A nanobody against a DUF1934 domain-containing protein

The target, a DUF1934 domain-containing protein from Ligilactobacillus faecis: MVVKAQEVTITLKTIQTQANDVEEYDLETKGELFQKGETLYLRYEEELEGQTVKTTFKIKDEQLLLTRRERALSSSLDLRPGQLTTTRYQTQYGALYLEVNCLKYTFKRVDEKTGQLKATYELSNGQEILGKYKLRLQFKA

The starting nanobody: QVQLQESGGGLVQAGGSLRLSCAASGNITSRTIFGWYRQAPGKEREFVAAIVPFNFTFYADSVKGRFTISRDNAKNTVYLQMNSLKPEDTAVYYCASGGNEYWGQGTQVTVSS

Co-folded model of the target and the binder:
């Protein structure tokens, strides 16, 4: 079966807070949207610090799996509203294991080629919160 | 594009301390990974310390407990605090970032007995 991939425009805004430092990241890029069963996949690439970063959103109604892969850092973030999960941040110097507390996750699809997701989550080392995140992603053809 | 410039090297007696600075410019974020490396004459460049997201740190065994890496995001500067210096710490010290795609020009540290 041939997987139907659709080119879309992706708009992503992330606000993060770490130790009172607030950073905002905005991205507009082209990406690929395709569906397998009940799971929607959104993939795109971006250039950061001279490295290509490959990002995949694996989207379900009540779970978002966000992976980011680059030469020096990779991560797999499992967001399930109301549940604690563990994520691994792999660096060239070693791995970090962090707890993820997904406070809010919503996914709204307007049609097969247009949608919006929002997530609010916290990362911790089990003793203290290391970062707080608000993520908004929109895609459309 | 990232530019790195080290400073703070010099001559110090064994047991002394120095603080190296690495001023960074360009596309720097909280996700940027920085490392310190060193190269003594006739030897290969070796890892010293690194700072990764969430300010986690990694150290070579030879410097653990003596060296501390840190960063000041407001100044886009990475520091290497070197205490209890030994003659074998004598080297040119380099700052690196972006998975070692970007390097500074180095700063000389000489530890005399």
């Amino acid at each position: 079966m041939v997987v139907k991939a659709q080119e879309v425009t992706i708009t992503l805004k992330t606000i993060q807070t770490q130790a009172n430092d607030v950073e905002e990241y905005d991205l507009e890029t082209k990406g690929e949207l395709f569906q397998k069963g009940e799971t929607l996949y959104l993939r795109y690439e971006e250039e950061l610090e001279g490295q290509t970063v490959k990002t995949t959103f694996k989207i379900k109604d009540e779970q978002l799996l966000l992976t980011r892969r680059e030469r020096a850092l990779s991560s797999s973030l499992d967001l399930r509203p109301g549940q604690l999960t563990t994520t691994r941040y792999q660096t060239q110097y070693g791995a970090l294991y962090l707890e993820v507390n997904c406070l809010k996750y919503t996914f709204k699809r307007v049609d097969e080629k247009t949608g919006q997701l929002k997530a609010t989550y916290e990362l911790s080392n089990g003793q203290e919160i290391l970062g707080k995140y608000k993520l908004r992603l929109q895609f459309k053809a | 594009q990232v530019q790195l410039q080290e400073s703070g090297g010099g001559l110090v007696q064994a047991g002394g301390s120095l603080r190296l600075s690495c001023a960074a410019s360009g596309n720097i974020t909280s996700r940027t990974i920085f490392g310190w490396y060193r190269q003594a004459p006739g030897k290969e460049r070796e890892f010293v310390a690194a700072i990764v997201p969430f300010n986690f740190t990694f150290y070579a065994d030879s410097v653990k407990g003596r060296f501390t890496i840190s960063r000041d995001n407001a100044k886009n500067t990475v520091y290497l605090q070197m205490n209890s210096l030994k003659p074998e710490d004598t080297a040119v010290y380099y700052c690196a970032s972006g998975g070692n795609e970007y390097w500074g020009q180095g700063t000389q540290v000489t530890v005399s007995s």

The site spanned target strands and loops. Target Tyr93 lay against the nanobody's framework, CDR1 and CDR2, and CDR2 also covered a hydrophobic patch of target Leu96, Leu98, Leu123 and Leu130. CDR1 and CDR3 met polar target residues, including Glu49, Glu70 and Arg71. Numbering is sequential along each chain, not by an antibody scheme. All structures and outcomes here are predictions, with no affinity measurements behind them.

1. I33V left predicted affinity about the same, and the starting design was kept. The shorter CDR1 side chain still lay against target Ala72 and Tyr93 but no longer reached Thr91, a loss that seemed tolerable.

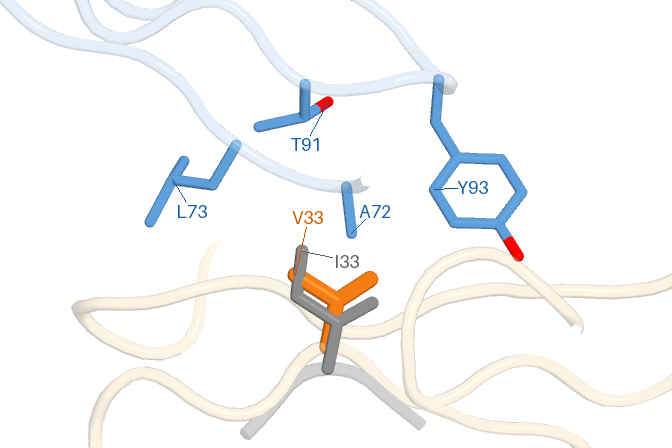
I33V, with the old side chain in gray, the new one in orange, and target Ala72, Thr91 and Tyr93 in blue. Here and below, any dashes link polar atoms that lie close in one sampled model; the text counts only contacts that most of the models share.

2. F54Y with E101R was predicted to impair binding. In CDR2, Tyr54 kept the target's leucines but lost its Gln18 and Tyr89. In CDR3, the charge reversal traded a salt bridge with target Arg71 for a hydrogen bond to the backbone of target Gly50. Either mutation could have been responsible.

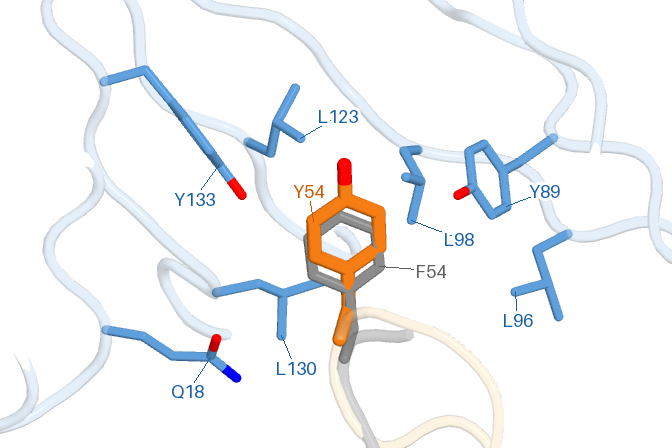
F54Y among target Gln18, Tyr89, Leu98, Leu123 and Leu130.

3. R31K with F56Y was computed to be roughly neutral and was not retained. In CDR1, Lys31 lost the salt bridge to target Glu70 but also escaped the like charge of target Arg68, perhaps an even trade. In CDR2, Tyr56 held target Leu96 and Leu98 while releasing Leu130.

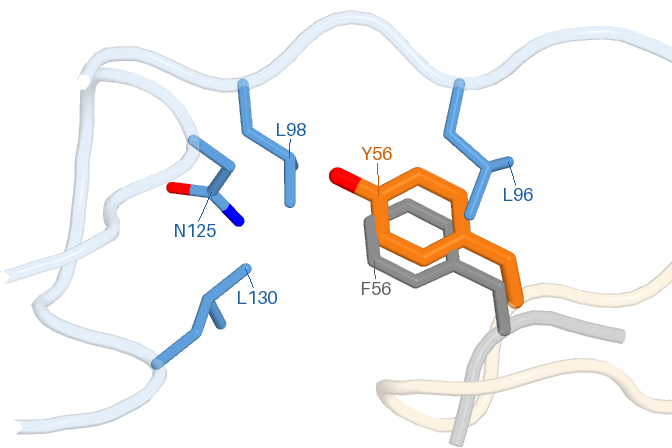
F56Y beside target Leu96, Leu98, Asn125 and Leu130.

4. R31S, F56L and G99D together sharply decreased predicted affinity. Binder Ser31 had no lasting partner, while Leu56 kept the same target leucines. Asp99 in CDR3 gained a salt bridge to target Arg71, but elsewhere CDR2 lost contacts with target Leu96 and Gln18. The new ion pair evidently did not compensate.

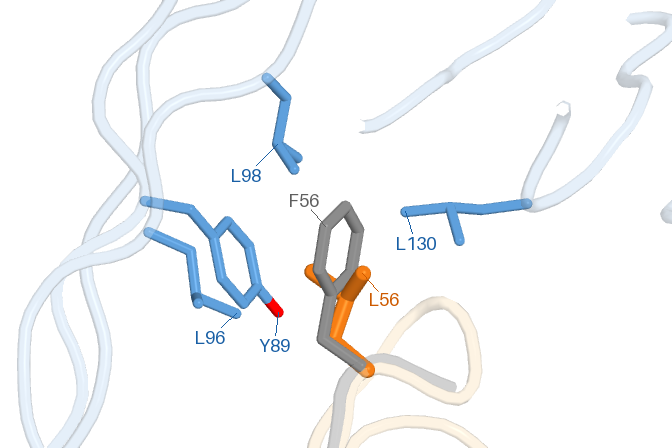
F56L near target Leu96, Leu98 and Leu130, with the old binder laid onto the new pose.

5. G35Y with A50S was strongly disfavored by the calculation. Tyr35 in CDR1 pressed against target Tyr93, but Ser50 in CDR2 only grazed that ring, and binder Ile33 lost it. The added bulk may have crowded an already occupied space.

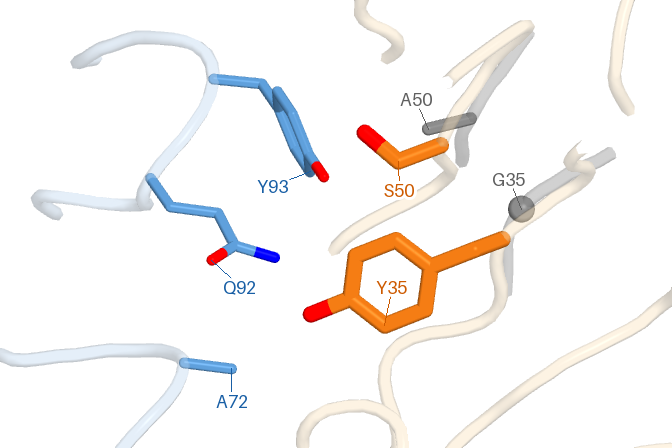
G35Y and A50S with target Ala72, Gln92 and Tyr93.

6. The T29I, F58N, G98N mutant was computed to be highly unfavorable. It could not be placed reliably, so its contacts were unknown. Binder Thr29 and Gly98 had been peripheral, whereas Phe58 in CDR2 had covered target Tyr93, Gly94 and Leu96, making loss of that ring a plausible but unproven cause.

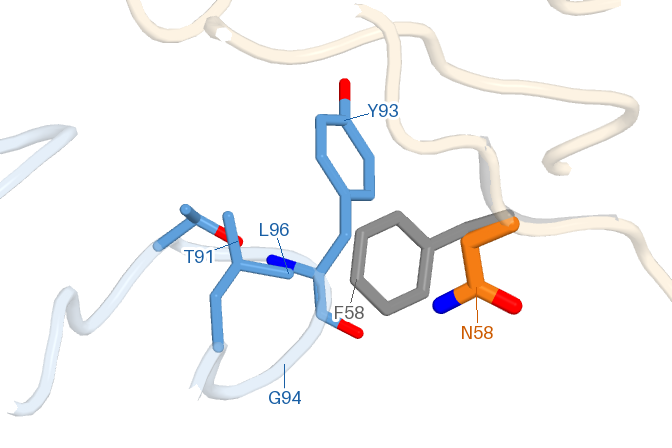
F58N laid onto the earlier design's pose, near target Tyr93, Gly94 and Leu96.

7. Predicted affinity decreased steeply with T32Y and V52A. In CDR1, Tyr32 hydrogen-bonded to the backbone of target Leu48 in place of threonine's bond to Glu49. In CDR2, valine had rested on target Thr91 and Leu96, and alanine scarcely reached the latter, probably leaving a gap.

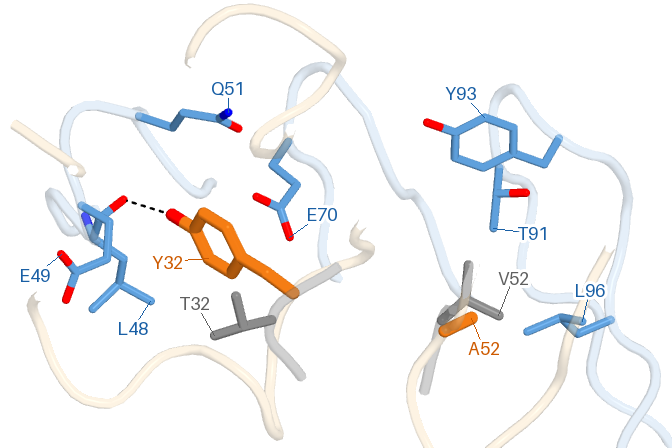
T32Y and V52A with target Leu48, Glu49, Thr91 and Leu96.

8. T29S with F54Y was disfavored by the calculation. Binder position 29 remained in marginal contact with target Glu49. Binder Tyr54 gained a hydrogen bond to target Tyr89 but lost Gln18 and Leu130. Both Tyr54 mutants had now fared worse, suggesting that a hydroxyl fitted this leucine-rich patch poorly.

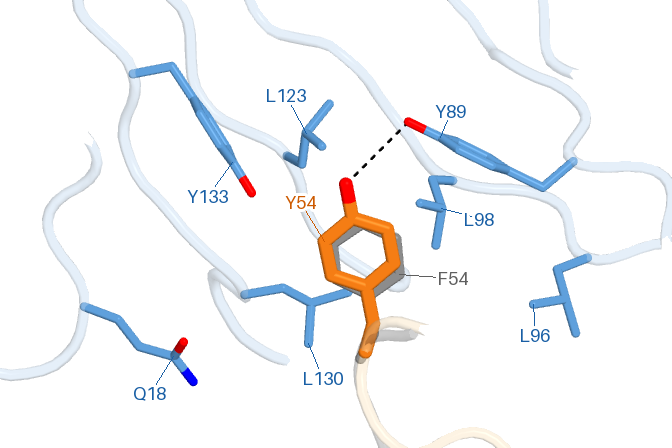
F54Y with target Gln18, Tyr89, Leu98, Leu123 and Leu130.

9. T32H alone was predicted to impair binding. Histidine kept the hydrogen bond to target Glu49, but binder Arg31 parted from target Glu70, and binder Val52 from target Leu96. The ring may have been too bulky to make that bond without disturbing the fit.

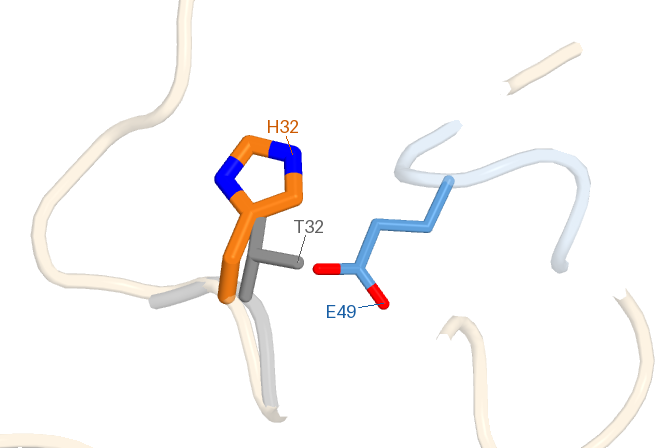
T32H beside target Glu49.

10. F58I decreased predicted affinity. Isoleucine retained target Tyr93 but lost Gly94 and Leu96, and binder Phe54 slipped from target Gln18. Hydrophobicity alone seemed insufficient where a broad, flat ring had spanned the surface.

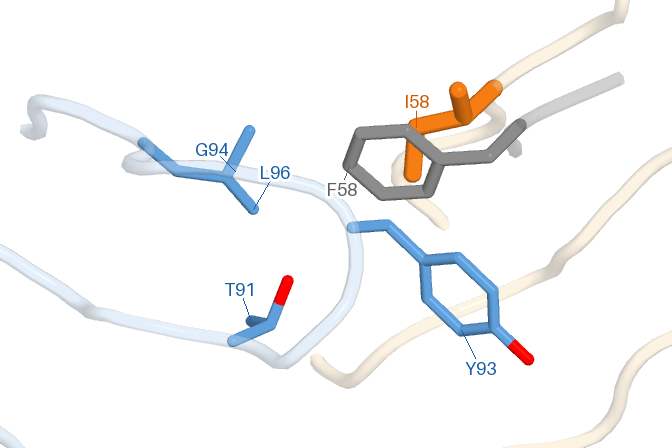
F58I with target Thr91, Tyr93, Gly94 and Leu96.

11. F56Y, G98R and E101R together increased predicted affinity, and this mutant became the best design so far. Where glycine had offered little, Arg98 in CDR3 formed a salt bridge with target Glu49 and a backbone hydrogen bond to target Gln51, although binder Thr32 lost Glu49. Binder Arg101 left target Arg71 for Gln51, and binder Tyr56 again gave up target Leu130. G98R was the only mutation not seen before, but its effect was not isolated.

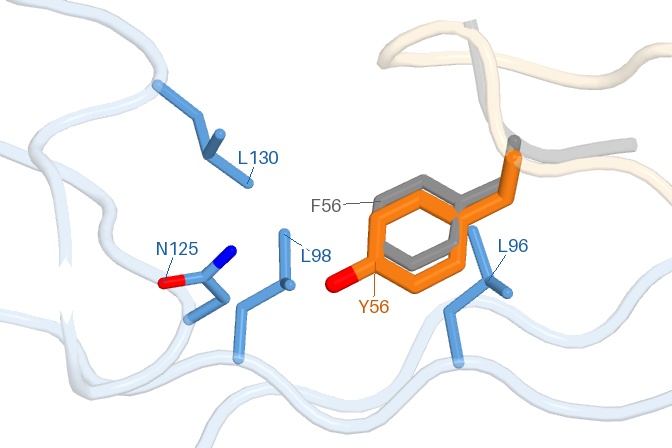
F56Y near target Leu96, Leu98, Asn125 and Leu130.

12. On that background, A50L, F58I and Y102F were predicted to impair binding severely. Binder Leu50 and Ile58 both reached target Thr91 and Tyr93, but the pose shifted and binder Ile33 lost both, along with target Ala72. In CDR3, Phe102 lacked tyrosine's hydrogen bond to the backbone of target Glu49.

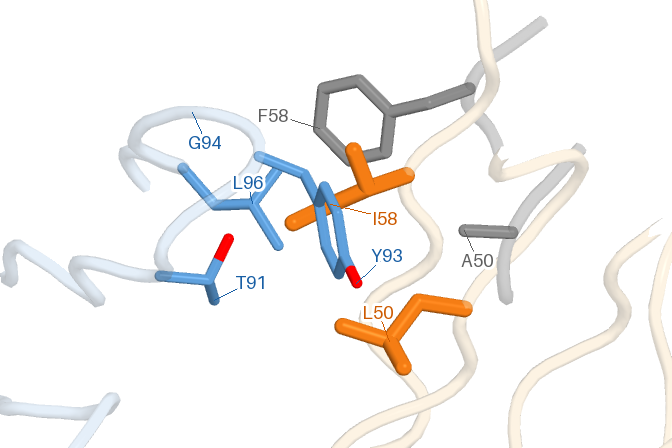
F58I and A50L with target Thr91, Tyr93, Gly94 and Leu96.

13. V52A with F58P was computed to be very unfavorable. Binder Ala52 made no persistent contact, and Pro58 kept only target Tyr93. Shrinking both side chains probably removed too much of CDR2's cover over target Thr91, Gly94 and Leu96.

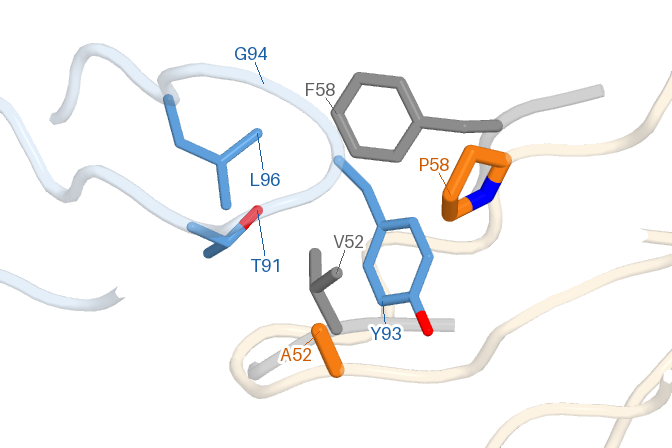
F58P and V52A facing target Thr91, Tyr93, Gly94 and Leu96.

14. A50G with R101A was favored by the calculation and became the best design so far. Binder Gly50 hardly met target Tyr93, but binder Val52 now reached that ring, and binder Tyr56 hydrogen-bonded to target Asn125. Position 101 of the binder moved from target Gln51 to Arg71. Extra room around the target's Tyr93, or less positive charge near its Arg71, may have helped.

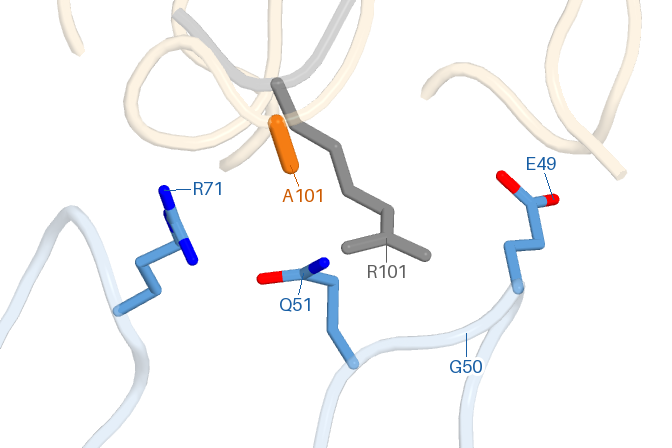
R101A with target Glu49, Gly50, Gln51 and Arg71.

15. R31K with Y56D greatly decreased predicted affinity. Binder Lys31 lost target Glu70 and Leu73, while binder Asp56 stayed on target Leu96 without the hydrogen bond to Asn125. R31K had appeared in a neutral mutant, so a carboxylate against the hydrophobic patch was the likelier problem.

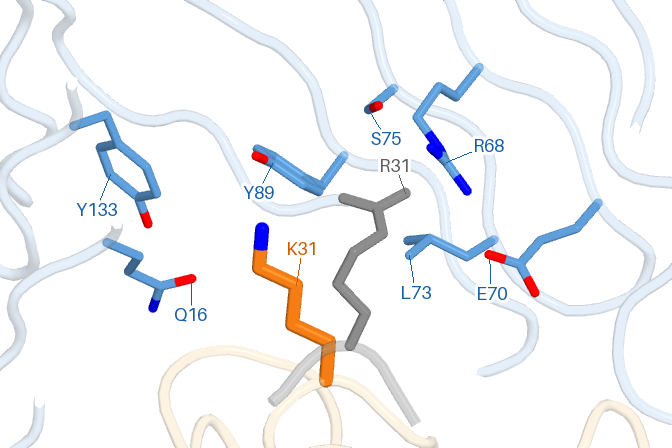
R31K near target Gln16, Arg68, Glu70, Leu73 and Tyr133.

16. S30N with G50V was heavily disfavored by the calculation. In CDR1, Asn30 turned glancing contacts with target Gln18 and Glu23 into hydrogen bonds. Binder Val50 leaned on target Tyr93, while binder Ile33 lost target Thr91. Crowding at position 50 would fit the earlier mutants, though S30N could not be excluded.

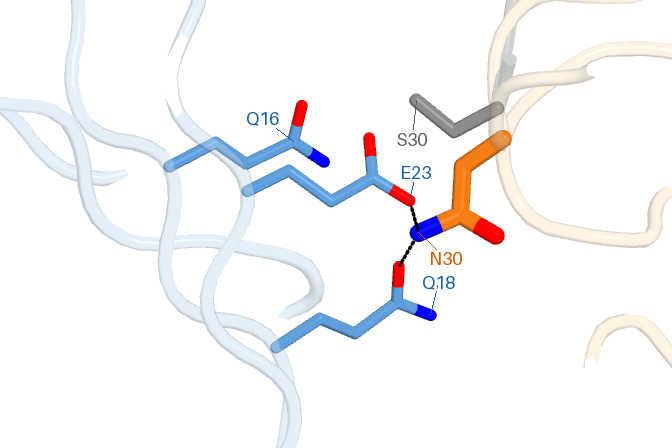
S30N beside target Gln16, Gln18 and Glu23.

17. T32S was predicted to improve binding and was carried forward. Threonine had been left without a stable partner, and serine restored the hydrogen bond to target Glu49. Binder Arg31 left target Glu70 and Leu73 for Gln16 and Tyr25, and binder Thr29 hydrogen-bonded to that tyrosine. Removing a methyl group may have let CDR1 settle more comfortably.

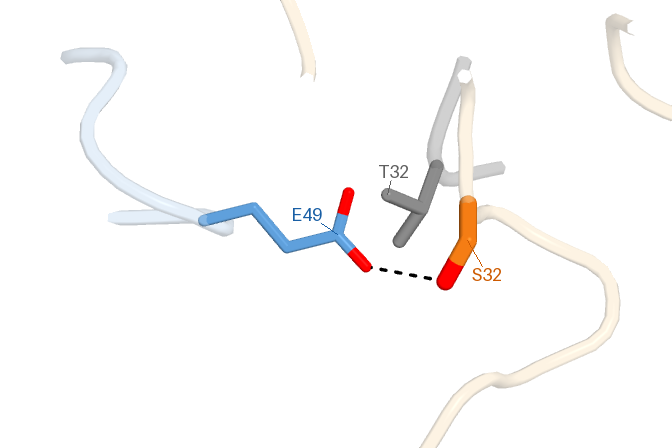
T32S next to target Glu49.

That last mutant was the best overall and was strongly favored over the start by the calculation. It carried T32S, A50G, F56Y, G98R and E101A, and its interface was predicted with confidence.

The final sequence: QVQLQESGGGLVQAGGSLRLSCAASGNITSRSIFGWYRQAPGKEREFVAGIVPFNYTFYADSVKGRFTISRDNAKNTVYLQMNSLKPEDTAVYYCASRGNAYWGQGTQVTVSS

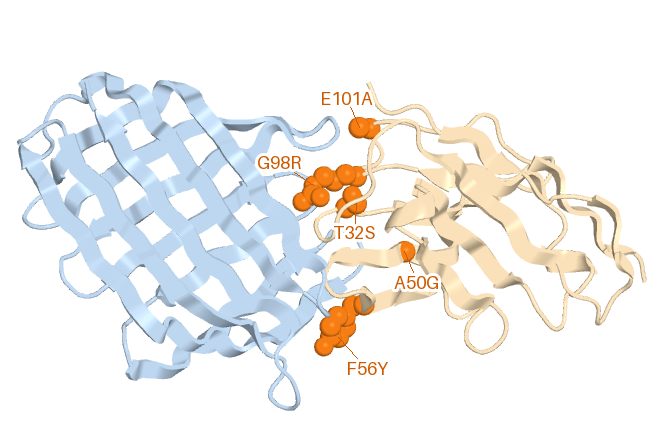
The final complex, with the target in pale blue, the binder in pale orange, and side chains that differ from the start as orange spheres.

Against this target, the predictions favored a close but uncrowded seat for its Tyr93, built from binder Ile33, Tyr37, Phe47, Val52 and Phe58, with glycines at 35 and 50. The target's leucine patch was suited by binder Phe54 and an aromatic at 56, where tyrosine could also reach target Asn125. On the polar side, they favored a small hydrogen-bonding residue at binder position 32 facing target Glu49. The best combination also placed binder Arg98 against target Glu49 and Glu70, with alanine at 101.

The predictions argued against rings at binder position 32 and against removing the ring at 58. Less certainly, because these came with other mutations, they disfavored bulk at 35 or 50, alanine at 52, a hydroxyl at 54 and negative charge at 56. An added hydrogen bond or salt bridge often failed to make up for disturbed hydrophobic packing.